# A nanobody against the toxin ParE1/3/4

We start with a nanobody that sat across a largely helical face of its target, the toxin ParE1/3/4 from Enterobacterales. Every structure and binding outcome here came from computational prediction, not measurement.

The starting nanobody: QLQLVESGGGLVQAGGSMRLSCAASGSLSSYVTGWHRQAPGKQRELVAAIAGSATYYDDSVKGRFTISRDNTKNTVYLQMNSLKVEDTAVYYCARYDWGYGDGAVYWGQGTQVTVSS

The target: MGTFTLTDDAKEDLKEVKAYSLQHWNSAITRVYLQGMRNTMQIVADNDMGIDISAETWPGILCWPYERHSFFFVRVKGVIQVIGILHQSRLPKVLLKRRPA

Modelled complex:
């Protein structure tokens, strides 16, 4: 069984998703949306899934869609580390400032 | 313009079963979708919702109702078992549009479910 983790930047992205949902809808809808996102991250971690997006970001970055968002991650030894969660209207290039030195 | 059309409601005896359908004129596959109900004189309440593989059920229907979605048919279902008189309501399906800066909810017209004792 694979595992996933979130960077501090990805955790901040998740807080923004949560805040948007609570502002516009309610806690029940927010909870089901975020649980679906976590379930999808777990499925991607358990399997060899990911779309190579190196051309728009940097080497090693994969992405996977979930509903109106995409999450972006690296895979190392059966673990995925989620580095970003972006709404579909945003381009992956916004992640460039998150590239490790 | 998204249109949601519920069907499958009607009269059923307590203890019985009924399956509601909600056909969408556009995609449901990338959205939270769910069922609400409104009994006479009461506020509309969320009954069940689905997002990806995650589901939510109100405590009053857990174990009796099942939400499911067929993305190839743009249809969401509510299977209702062990129906009680208190389940009597107009049932509405909803799609929650998670837009950047726009959090609209689209509603169907509703379908009446009447549970007789």
């Amino acid at each position: 069984m694979g595992t996933f983790t979130l960077t501090d930047d990805a955790k901040e992205d998740l807080k923004e998703v949560k805040a948007y949902s609570l502002q516009h809808w309610n806690s029940a809808i927010t909870r089901v949306y975020l649980q679906g996102m976590r379930n999808t991250m777990q499925i991607v971690a358990d399997n060899d899934m990911g779309i190579d997006i190196s051309a728009e970001t940097w080497p090693g970055i994969l992405c996977w869609p979930y509903e109106r968002h995409s999450f972006f991650f690296v895979r190392v030894k059966g673990v995925i580390q989620v580095i970003g969660i972006l709404h579909q209207s945003r381009l992956p290039k916004v992640l460039l400032k998150r590239r490790p030195a | 313009q998204l249109q949601l059309v519920e069907s499958g409601g009607g009269l059923v005896q307590a203890g019985g079963s009924m399956r509601l359908s909600c056909a969408a004129s556009g995609s449901l596959s990338s959205y939270v979708t769910g069922w609400h109900r409104q009994a006479p004189g009461k506020q509309r309440e969320l009954v069940a919702a689905i997002a990806g593989s995650a589901t939510y059920y109100d405590d009053s229907v857990k174990g009796r109702f099942t939400i499911s979605r067929d993305n190839t048919k743009n249809t969401v279902y509510l299977q209702m078992n062990s129906l009680k008189v208190e389940d009597t309501a107009v049932y509405y399906c909803a799609r929650y549009d998670w837009g950047y800066g726009d959090g609209a909810v689209y509603w169907g017209q509703g379908t009446q479910v009447t549970v007789s004792s």

Numbering runs sequentially along each chain rather than by an antibody scheme. The binder's CDR1 lay against target Glu67 and Arg68, and its framework Arg69 formed a salt bridge with that glutamate. CDR2 followed the target helix from Ala28 to Asn39. From CDR3, Trp98 reached into a pocket lined by target residues including Tyr20, Trp25, Tyr33 and His69.

Each trial made changes to the binder and was compared with the parent, meaning the best design up to that point.

## The aromatic pocket and the helix beside it

Trial 1 changed serine 53 to threonine, tryptophan 98 to tyrosine and tyrosine 100 to leucine. The serine had hydrogen-bonded to target Asn39, the tryptophan had occupied the pocket, and Tyr100 had rested against target His87 and Arg90. The result was a predicted gain, and all three changes were carried forward. The new residues kept those partners, while Tyr98 added a hydrogen bond to the backbone of target Val17. A ring with a polar tip may suit this pocket, though the trial could not apportion credit.

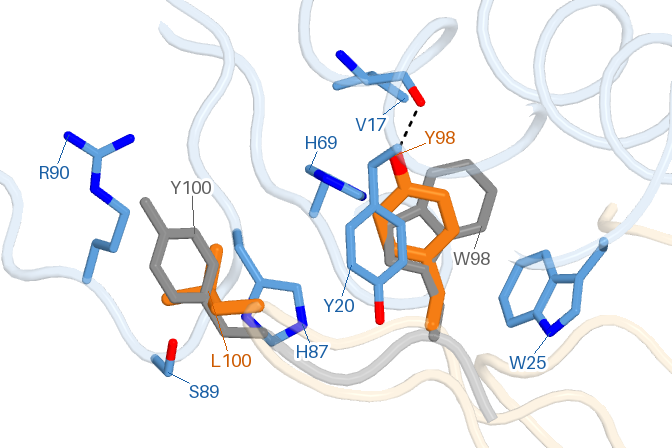
Tryptophan 98 to tyrosine and tyrosine 100 to leucine near target Tyr20, Trp25 and His87, with old side chains gray, new ones orange and target residues blue. These views use one predicted model apiece and draw its polar contacts as dashes; the text counts only contacts that most of the models share.

Trial 2 returned threonine 53 to serine, at the hydrogen bond with target Asn39. This brought a predicted loss. Serine still made the bond, so threonine's extra methyl group probably mattered, perhaps by holding the hydroxyl in position.

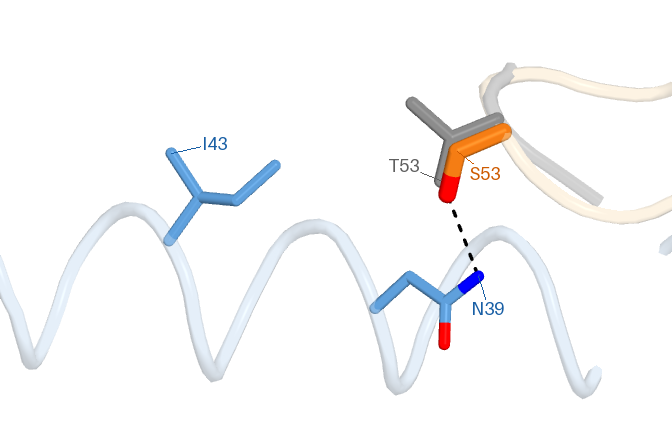
Threonine 53 to serine, beside target Asn39 and Ile43.

In trial 3, the change was tyrosine 98 to threonine, replacing the ring that spanned the pocket. A predicted loss followed. Threonine reached only target Trp25 and Tyr33, and the backbone bond to target His87 disappeared. The short side chain presumably left much of the pocket empty.

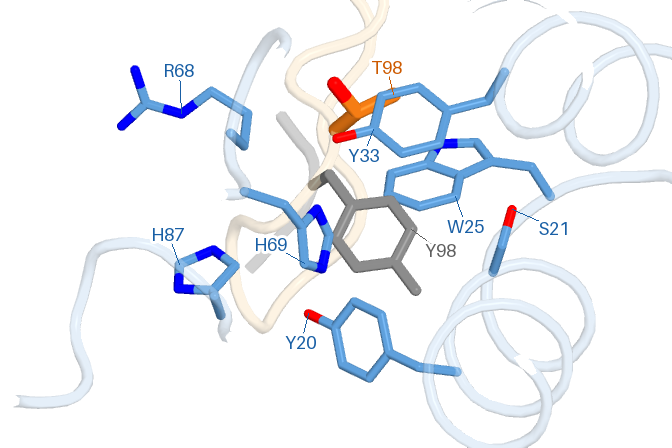
Tyrosine 98 to threonine, among target Tyr20, Trp25, Tyr33 and His69.

Trial 4 changed alanine 49 to tyrosine, where the alanine had only grazed target Ile29 and Val32. The predicted loss was large, and the binder could not be placed reliably. Light contact need not mean spare room, and the ring may have collided with the helix.

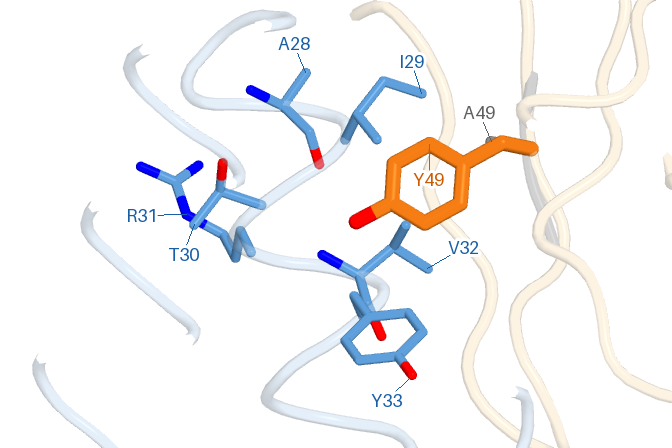
Alanine 49 to tyrosine, laid onto the parent's pose near target Ile29 and Val32.

Trial 5 paired threonine 53 to glycine with glycine 101 to serine. The threonine had bonded to target Asn39, and the glycine's backbone to target Tyr20. Together they gave a predicted loss. Both hydrogen bonds faded to marginal contact, and binder Ala51 came away from target Val32. Either change could have been responsible.

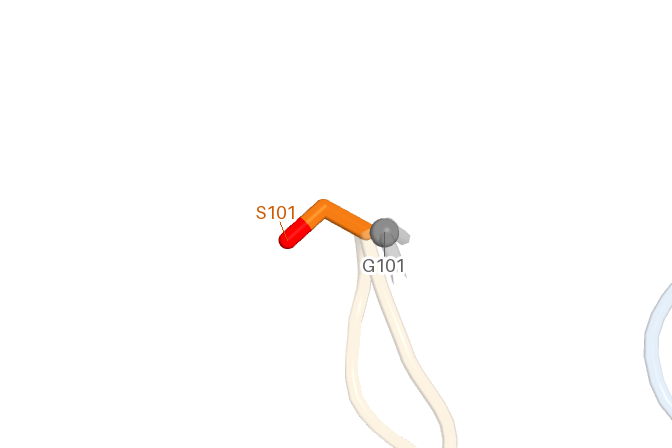
Glycine 101 to serine, with no target residue close enough to draw.

## Around target Glu67 and Trp25

Trial 6 changed tyrosine 31 to glycine, alanine 51 to lysine and alanine 54 to leucine. On the target, the tyrosine had touched Glu67 and Arg68, and the alanines Val32 and Gln35, respectively. The outcome was a large predicted loss. Lys51 formed a salt bridge with target Glu67, but binder Ser30 and Gly52 lost their backbone bonds to it, and Gly31 no longer reached target Arg68. The added charge pairing apparently could not repay a disturbed fit along this loop.

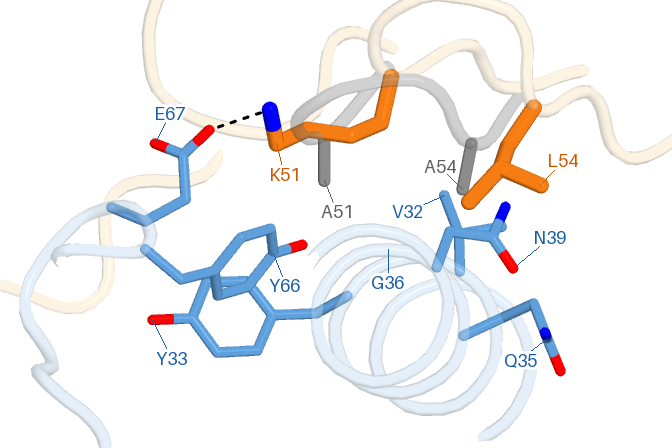
Alanine 51 to lysine and alanine 54 to leucine, near target Val32, Gln35 and Glu67.

Trial 7 combined tyrosine 98 to phenylalanine, in the pocket, with leucine 100 to serine, where the leucine had met target His87 and Arg90. Predicted binding was essentially unchanged, and the parent stayed. Phe98 still touched target Ser21, Trp25, Tyr33 and Arg68, while Ser100 found no lasting partner. This suggested that the ring mattered more than its hydroxyl or the leucine's contacts.

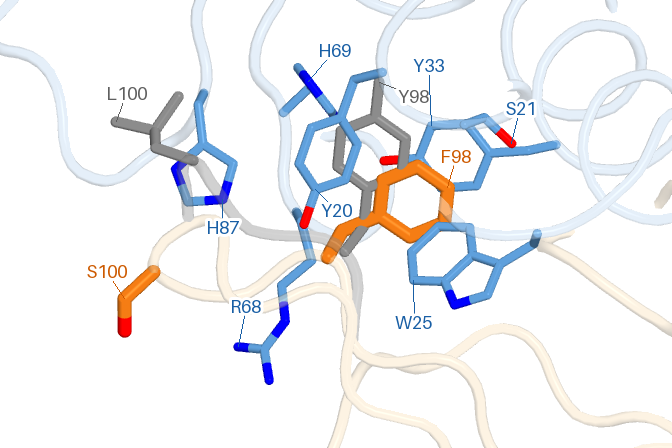
Tyrosine 98 to phenylalanine and leucine 100 to serine, with target Trp25, Tyr33 and His87.

Trial 8 changed alanine 51 to serine and valine 105 to threonine, residues that had leaned on target Val32 and Trp25, respectively. The pair produced a predicted gain and entered the parent. Ser51 kept the alanine's contact and hydrogen-bonded to target Tyr66 and Glu67. Thr105 bonded to target Trp25, and the CDR3 backbone gained bonds to target His24. Each change supplied a hydroxyl with little added bulk, which plausibly satisfied polar partners without crowding them.

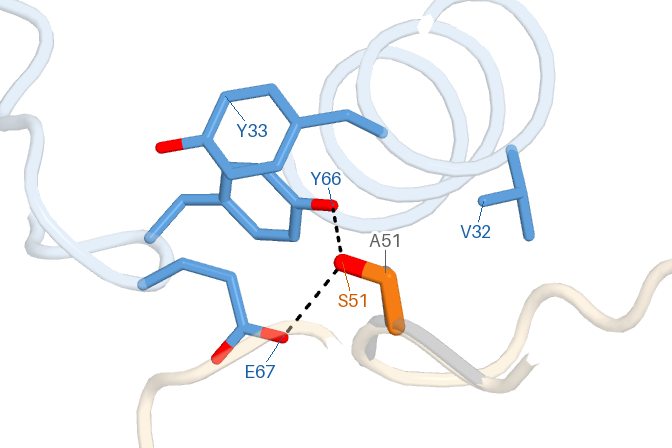
Alanine 51 to serine, beside target Val32, Tyr66 and Glu67.

In trial 9, the binder's valine 32 to tyrosine came with tyrosine 98 to threonine. The valine had touched target Tyr33, and the tyrosine had filled the pocket. A large predicted loss resulted, with no dependable placement of the binder. Thr98 had already been unfavorable alone, and a ring at binder position 32 may have added crowding.

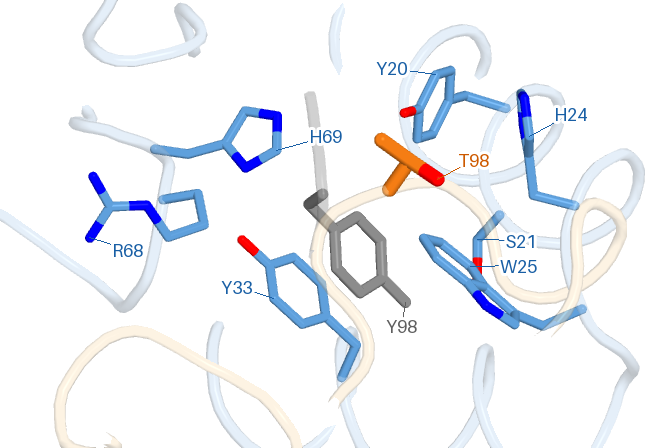
Tyrosine 98 to threonine, laid onto the parent's pose among target Tyr20, Trp25 and Tyr33.

Trial 10 changed serine 51 to histidine and alanine 104 to phenylalanine. The serine had bonded to target Tyr66 and Glu67, while the alanine had brushed target Trp25. The design suffered a large predicted loss. Its position on the target was too uncertain to read contacts from, though either ring may have been too bulky.

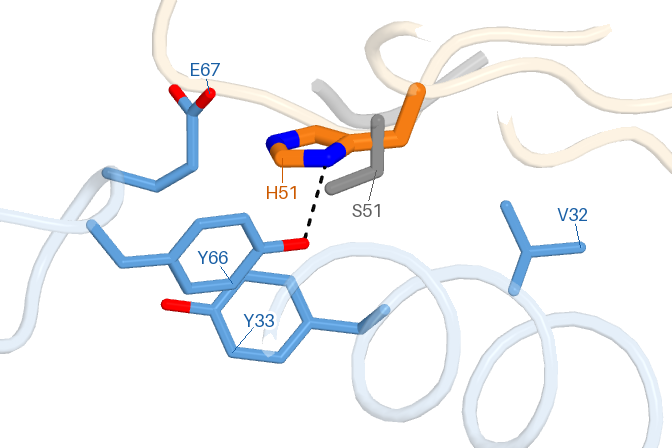
Serine 51 to histidine, with target Val32, Tyr33, Tyr66 and Glu67.

Trial 11 changed serine 51 to alanine, threonine 53 to serine and threonine 105 to alanine. Between them, the old residues had hydrogen-bonded to target Tyr66, Glu67, Asn39 and Trp25. Here too the predicted loss was large. Of those bonds, only the link to Asn39 survived, and binder Leu100 left target His87 and Arg90. Several modest costs probably added up.

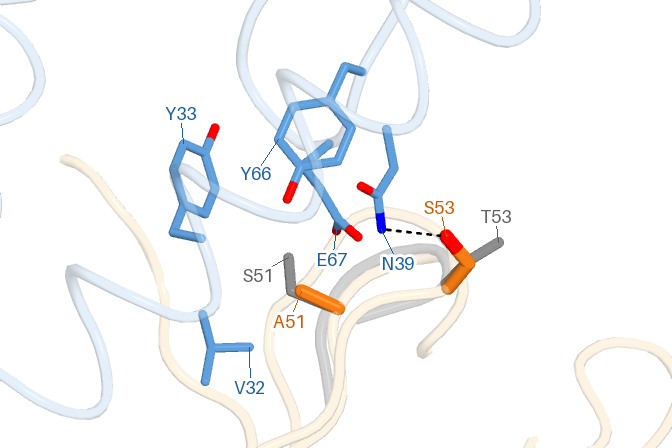
Serine 51 to alanine and threonine 53 to serine, near target Asn39, Tyr66 and Glu67.

## The CDR2 turn and the CDR3 rim

Trial 12 changed threonine 53 to histidine, replacing the partner of target Asn39. It ended in a predicted loss. Histidine only skimmed target Asn39 and Ile43, probably because its ring could not offer a hydrogen bond where the short hydroxyl had.

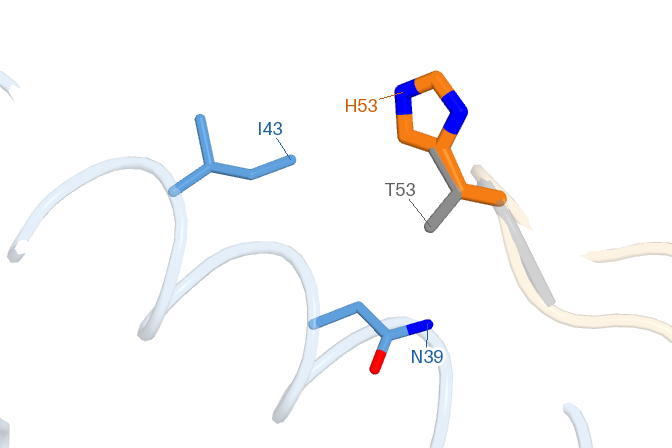
Threonine 53 to histidine, beside target Asn39 and Ile43.

Trial 13 joined serine 51 to tryptophan with aspartate 97 to tryptophan. The serine had sat among target Val32, Tyr66 and Glu67, and the aspartate had made slight contact with target Tyr20 and Trp25. The prediction was a large loss, and no trustworthy complex emerged. An indole seemed unlikely to fit the serine's space, although the second change may also have contributed.

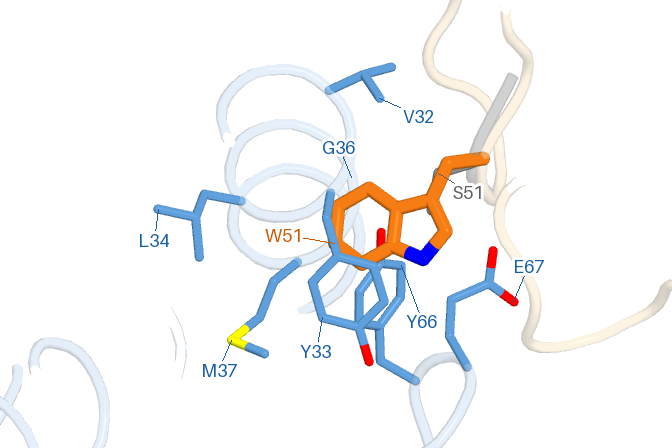
Serine 51 to tryptophan, laid onto the parent's pose near target Tyr33, Gly36 and Tyr66.

Trial 14 changed glycine 99 to alanine and threonine 105 to isoleucine. The glycine's backbone had bonded to target Tyr20, and the threonine to target Trp25. Neither a clear gain nor a loss was predicted, so the parent was retained. Ala99 kept the backbone bond, and Ile105 lay against the tryptophan. Nonpolar contact could apparently stand in for the hydrogen bond there.

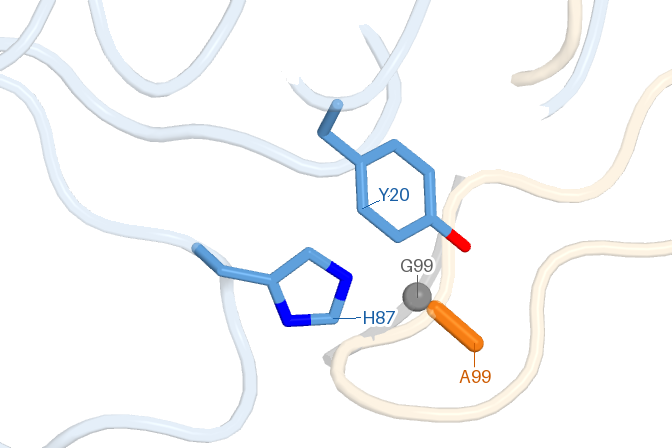
Glycine 99 to alanine, near target Tyr20 and His87.

Trial 15 made a single change, threonine 53 to glycine, at the bond with target Asn39. This was a predicted loss. Glycine hardly reached the asparagine, which supported the idea that a well-placed hydroxyl helped secure this end of CDR2.

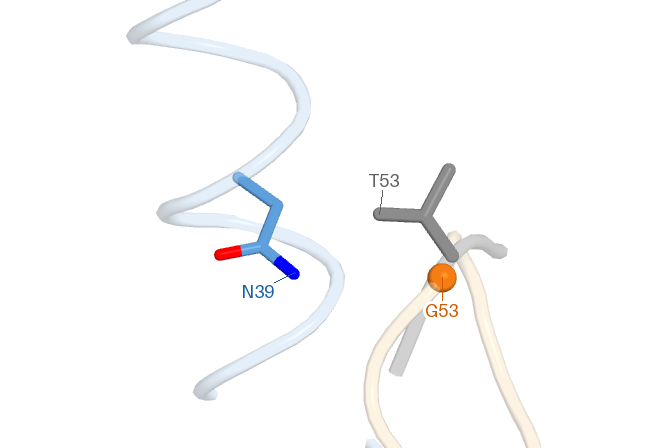
Threonine 53 to glycine, opposite target Asn39.

Trial 16 changed aspartate 97 to methionine, glycine 103 to tryptophan and alanine 104 to methionine. The glycine's backbone had bonded to target Tyr20 and His24, while the other two had lain at the fringe of target Trp25. The combination led to a predicted loss. Trp103 spread over target Tyr20, Ser21, His24 and Trp25, and Met97 reached target Arg68, but binder Gly99 and Gly101 lost their backbone bonds. The added surface may have come at the expense of the loop's shape.

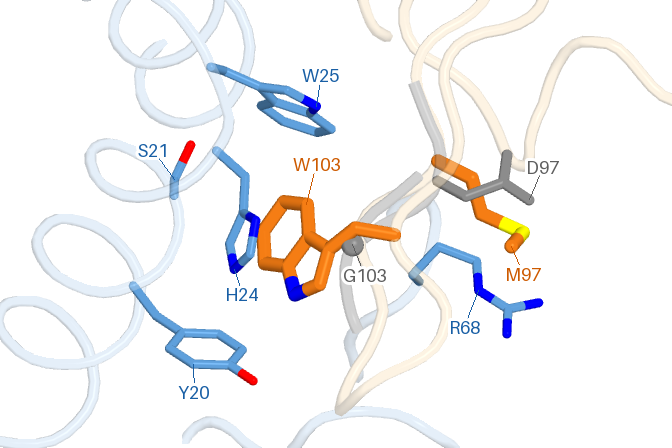
Glycine 103 to tryptophan and aspartate 97 to methionine, with target Tyr20, His24, Trp25 and Arg68.

## Between target Ile29 and Tyr66

Trial 17 changed the binder's valine 32 to methionine, where the valine had touched target Tyr33. A predicted gain followed, and the methionine was carried forward. It contacted target Ile29 and Val32 as well as Tyr33. Binder Tyr31 regained its backbone bond to target Glu67, although binder Leu46 parted from target Ile29. A longer, flexible, nonpolar side chain probably followed this hydrophobic face more closely.

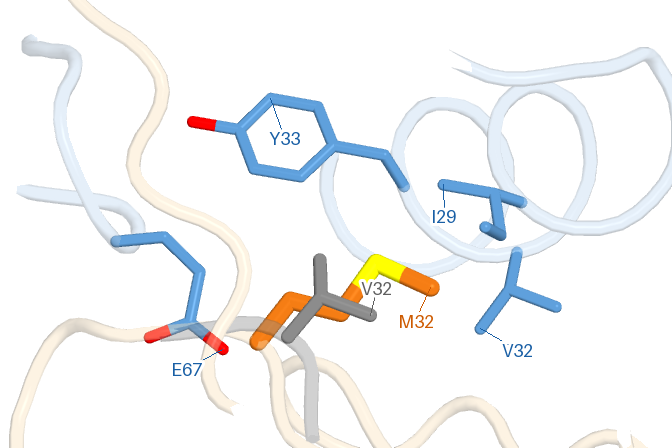
Binder valine 32 to methionine, against target Ile29, Val32 and Tyr33.

Trial 18 changed methionine 32 to tryptophan and glycine 52 to threonine. The methionine had covered that hydrophobic face, and the glycine's backbone had bonded to target Glu67. The pair brought a large predicted loss and left the binder's placement unresolved. The rigid ring may not have fitted, or the turn may have needed glycine's backbone freedom.

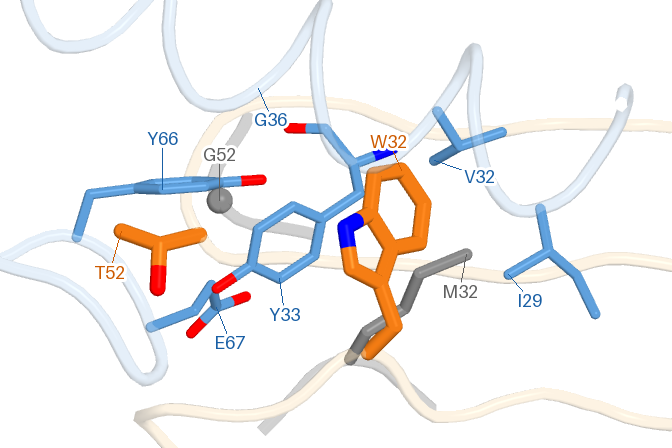
Methionine 32 to tryptophan and glycine 52 to threonine, laid onto the parent's pose near target Ile29, Tyr33 and Glu67.

Trial 19 changed serine 51 to asparagine, where the serine had touched target Val32 and bonded to target Tyr66 and Glu67. The predicted loss was large. Asn51 still bonded to Tyr66, but binder Thr53 lost target Asn39 and binder Ala54 lost target Gln35. Even this modest increase in size seemed to lift CDR2 off the helix.

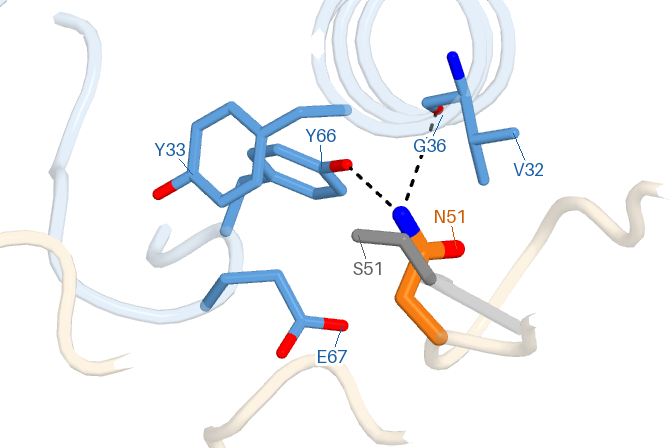
Serine 51 to asparagine, among target Val32, Gly36, Tyr66 and Glu67.

## The whole interface

The best design came from trial 17, with a confidently modelled interface and a large predicted gain over the start. It carried Met32, Ser51, Thr53, Tyr98, Leu100 and Thr105.

Its sequence: QLQLVESGGGLVQAGGSMRLSCAASGSLSSYMTGWHRQAPGKQRELVAAISGTATYYDDSVKGRFTISRDNTKNTVYLQMNSLKVEDTAVYYCARYDYGLGDGATYWGQGTQVTVSS

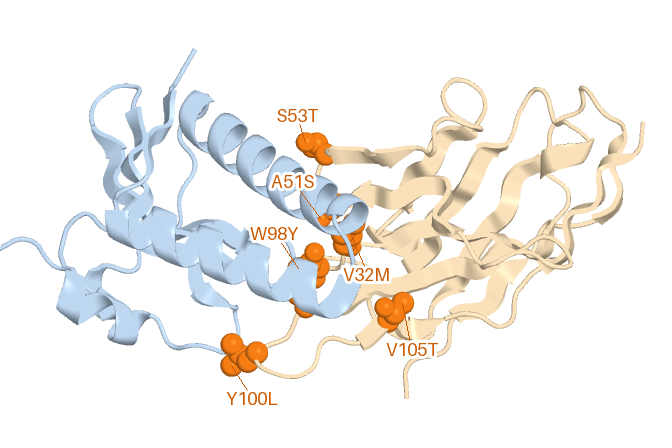
The final complex, with the target pale blue, the binder pale orange and side chains that differ from the start as orange spheres.

So what did this target want from a binder? The predictions favored an aromatic ring at position 98, in the pocket around target Trp25 and Tyr33, and a flexible hydrophobic side chain at position 32, with methionine ahead of valine. In CDR2 they favored small hydroxyl-bearing residues: serine at 51, facing target Tyr66 and Glu67, and threonine at 53, facing target Asn39. Binder positions 100 and 105 appeared more tolerant, although they were only changed alongside others.

The predictions disfavored shrinking position 98 to threonine, putting tyrosine at 49, or going beyond serine's size at 51. Designs with rings at 32, 103 or 104 also fared poorly, always with other changes present. Overall, the favored side chains fitted the available space and largely preserved the binder's backbone hydrogen bonds to target Tyr20, His24 and Glu67.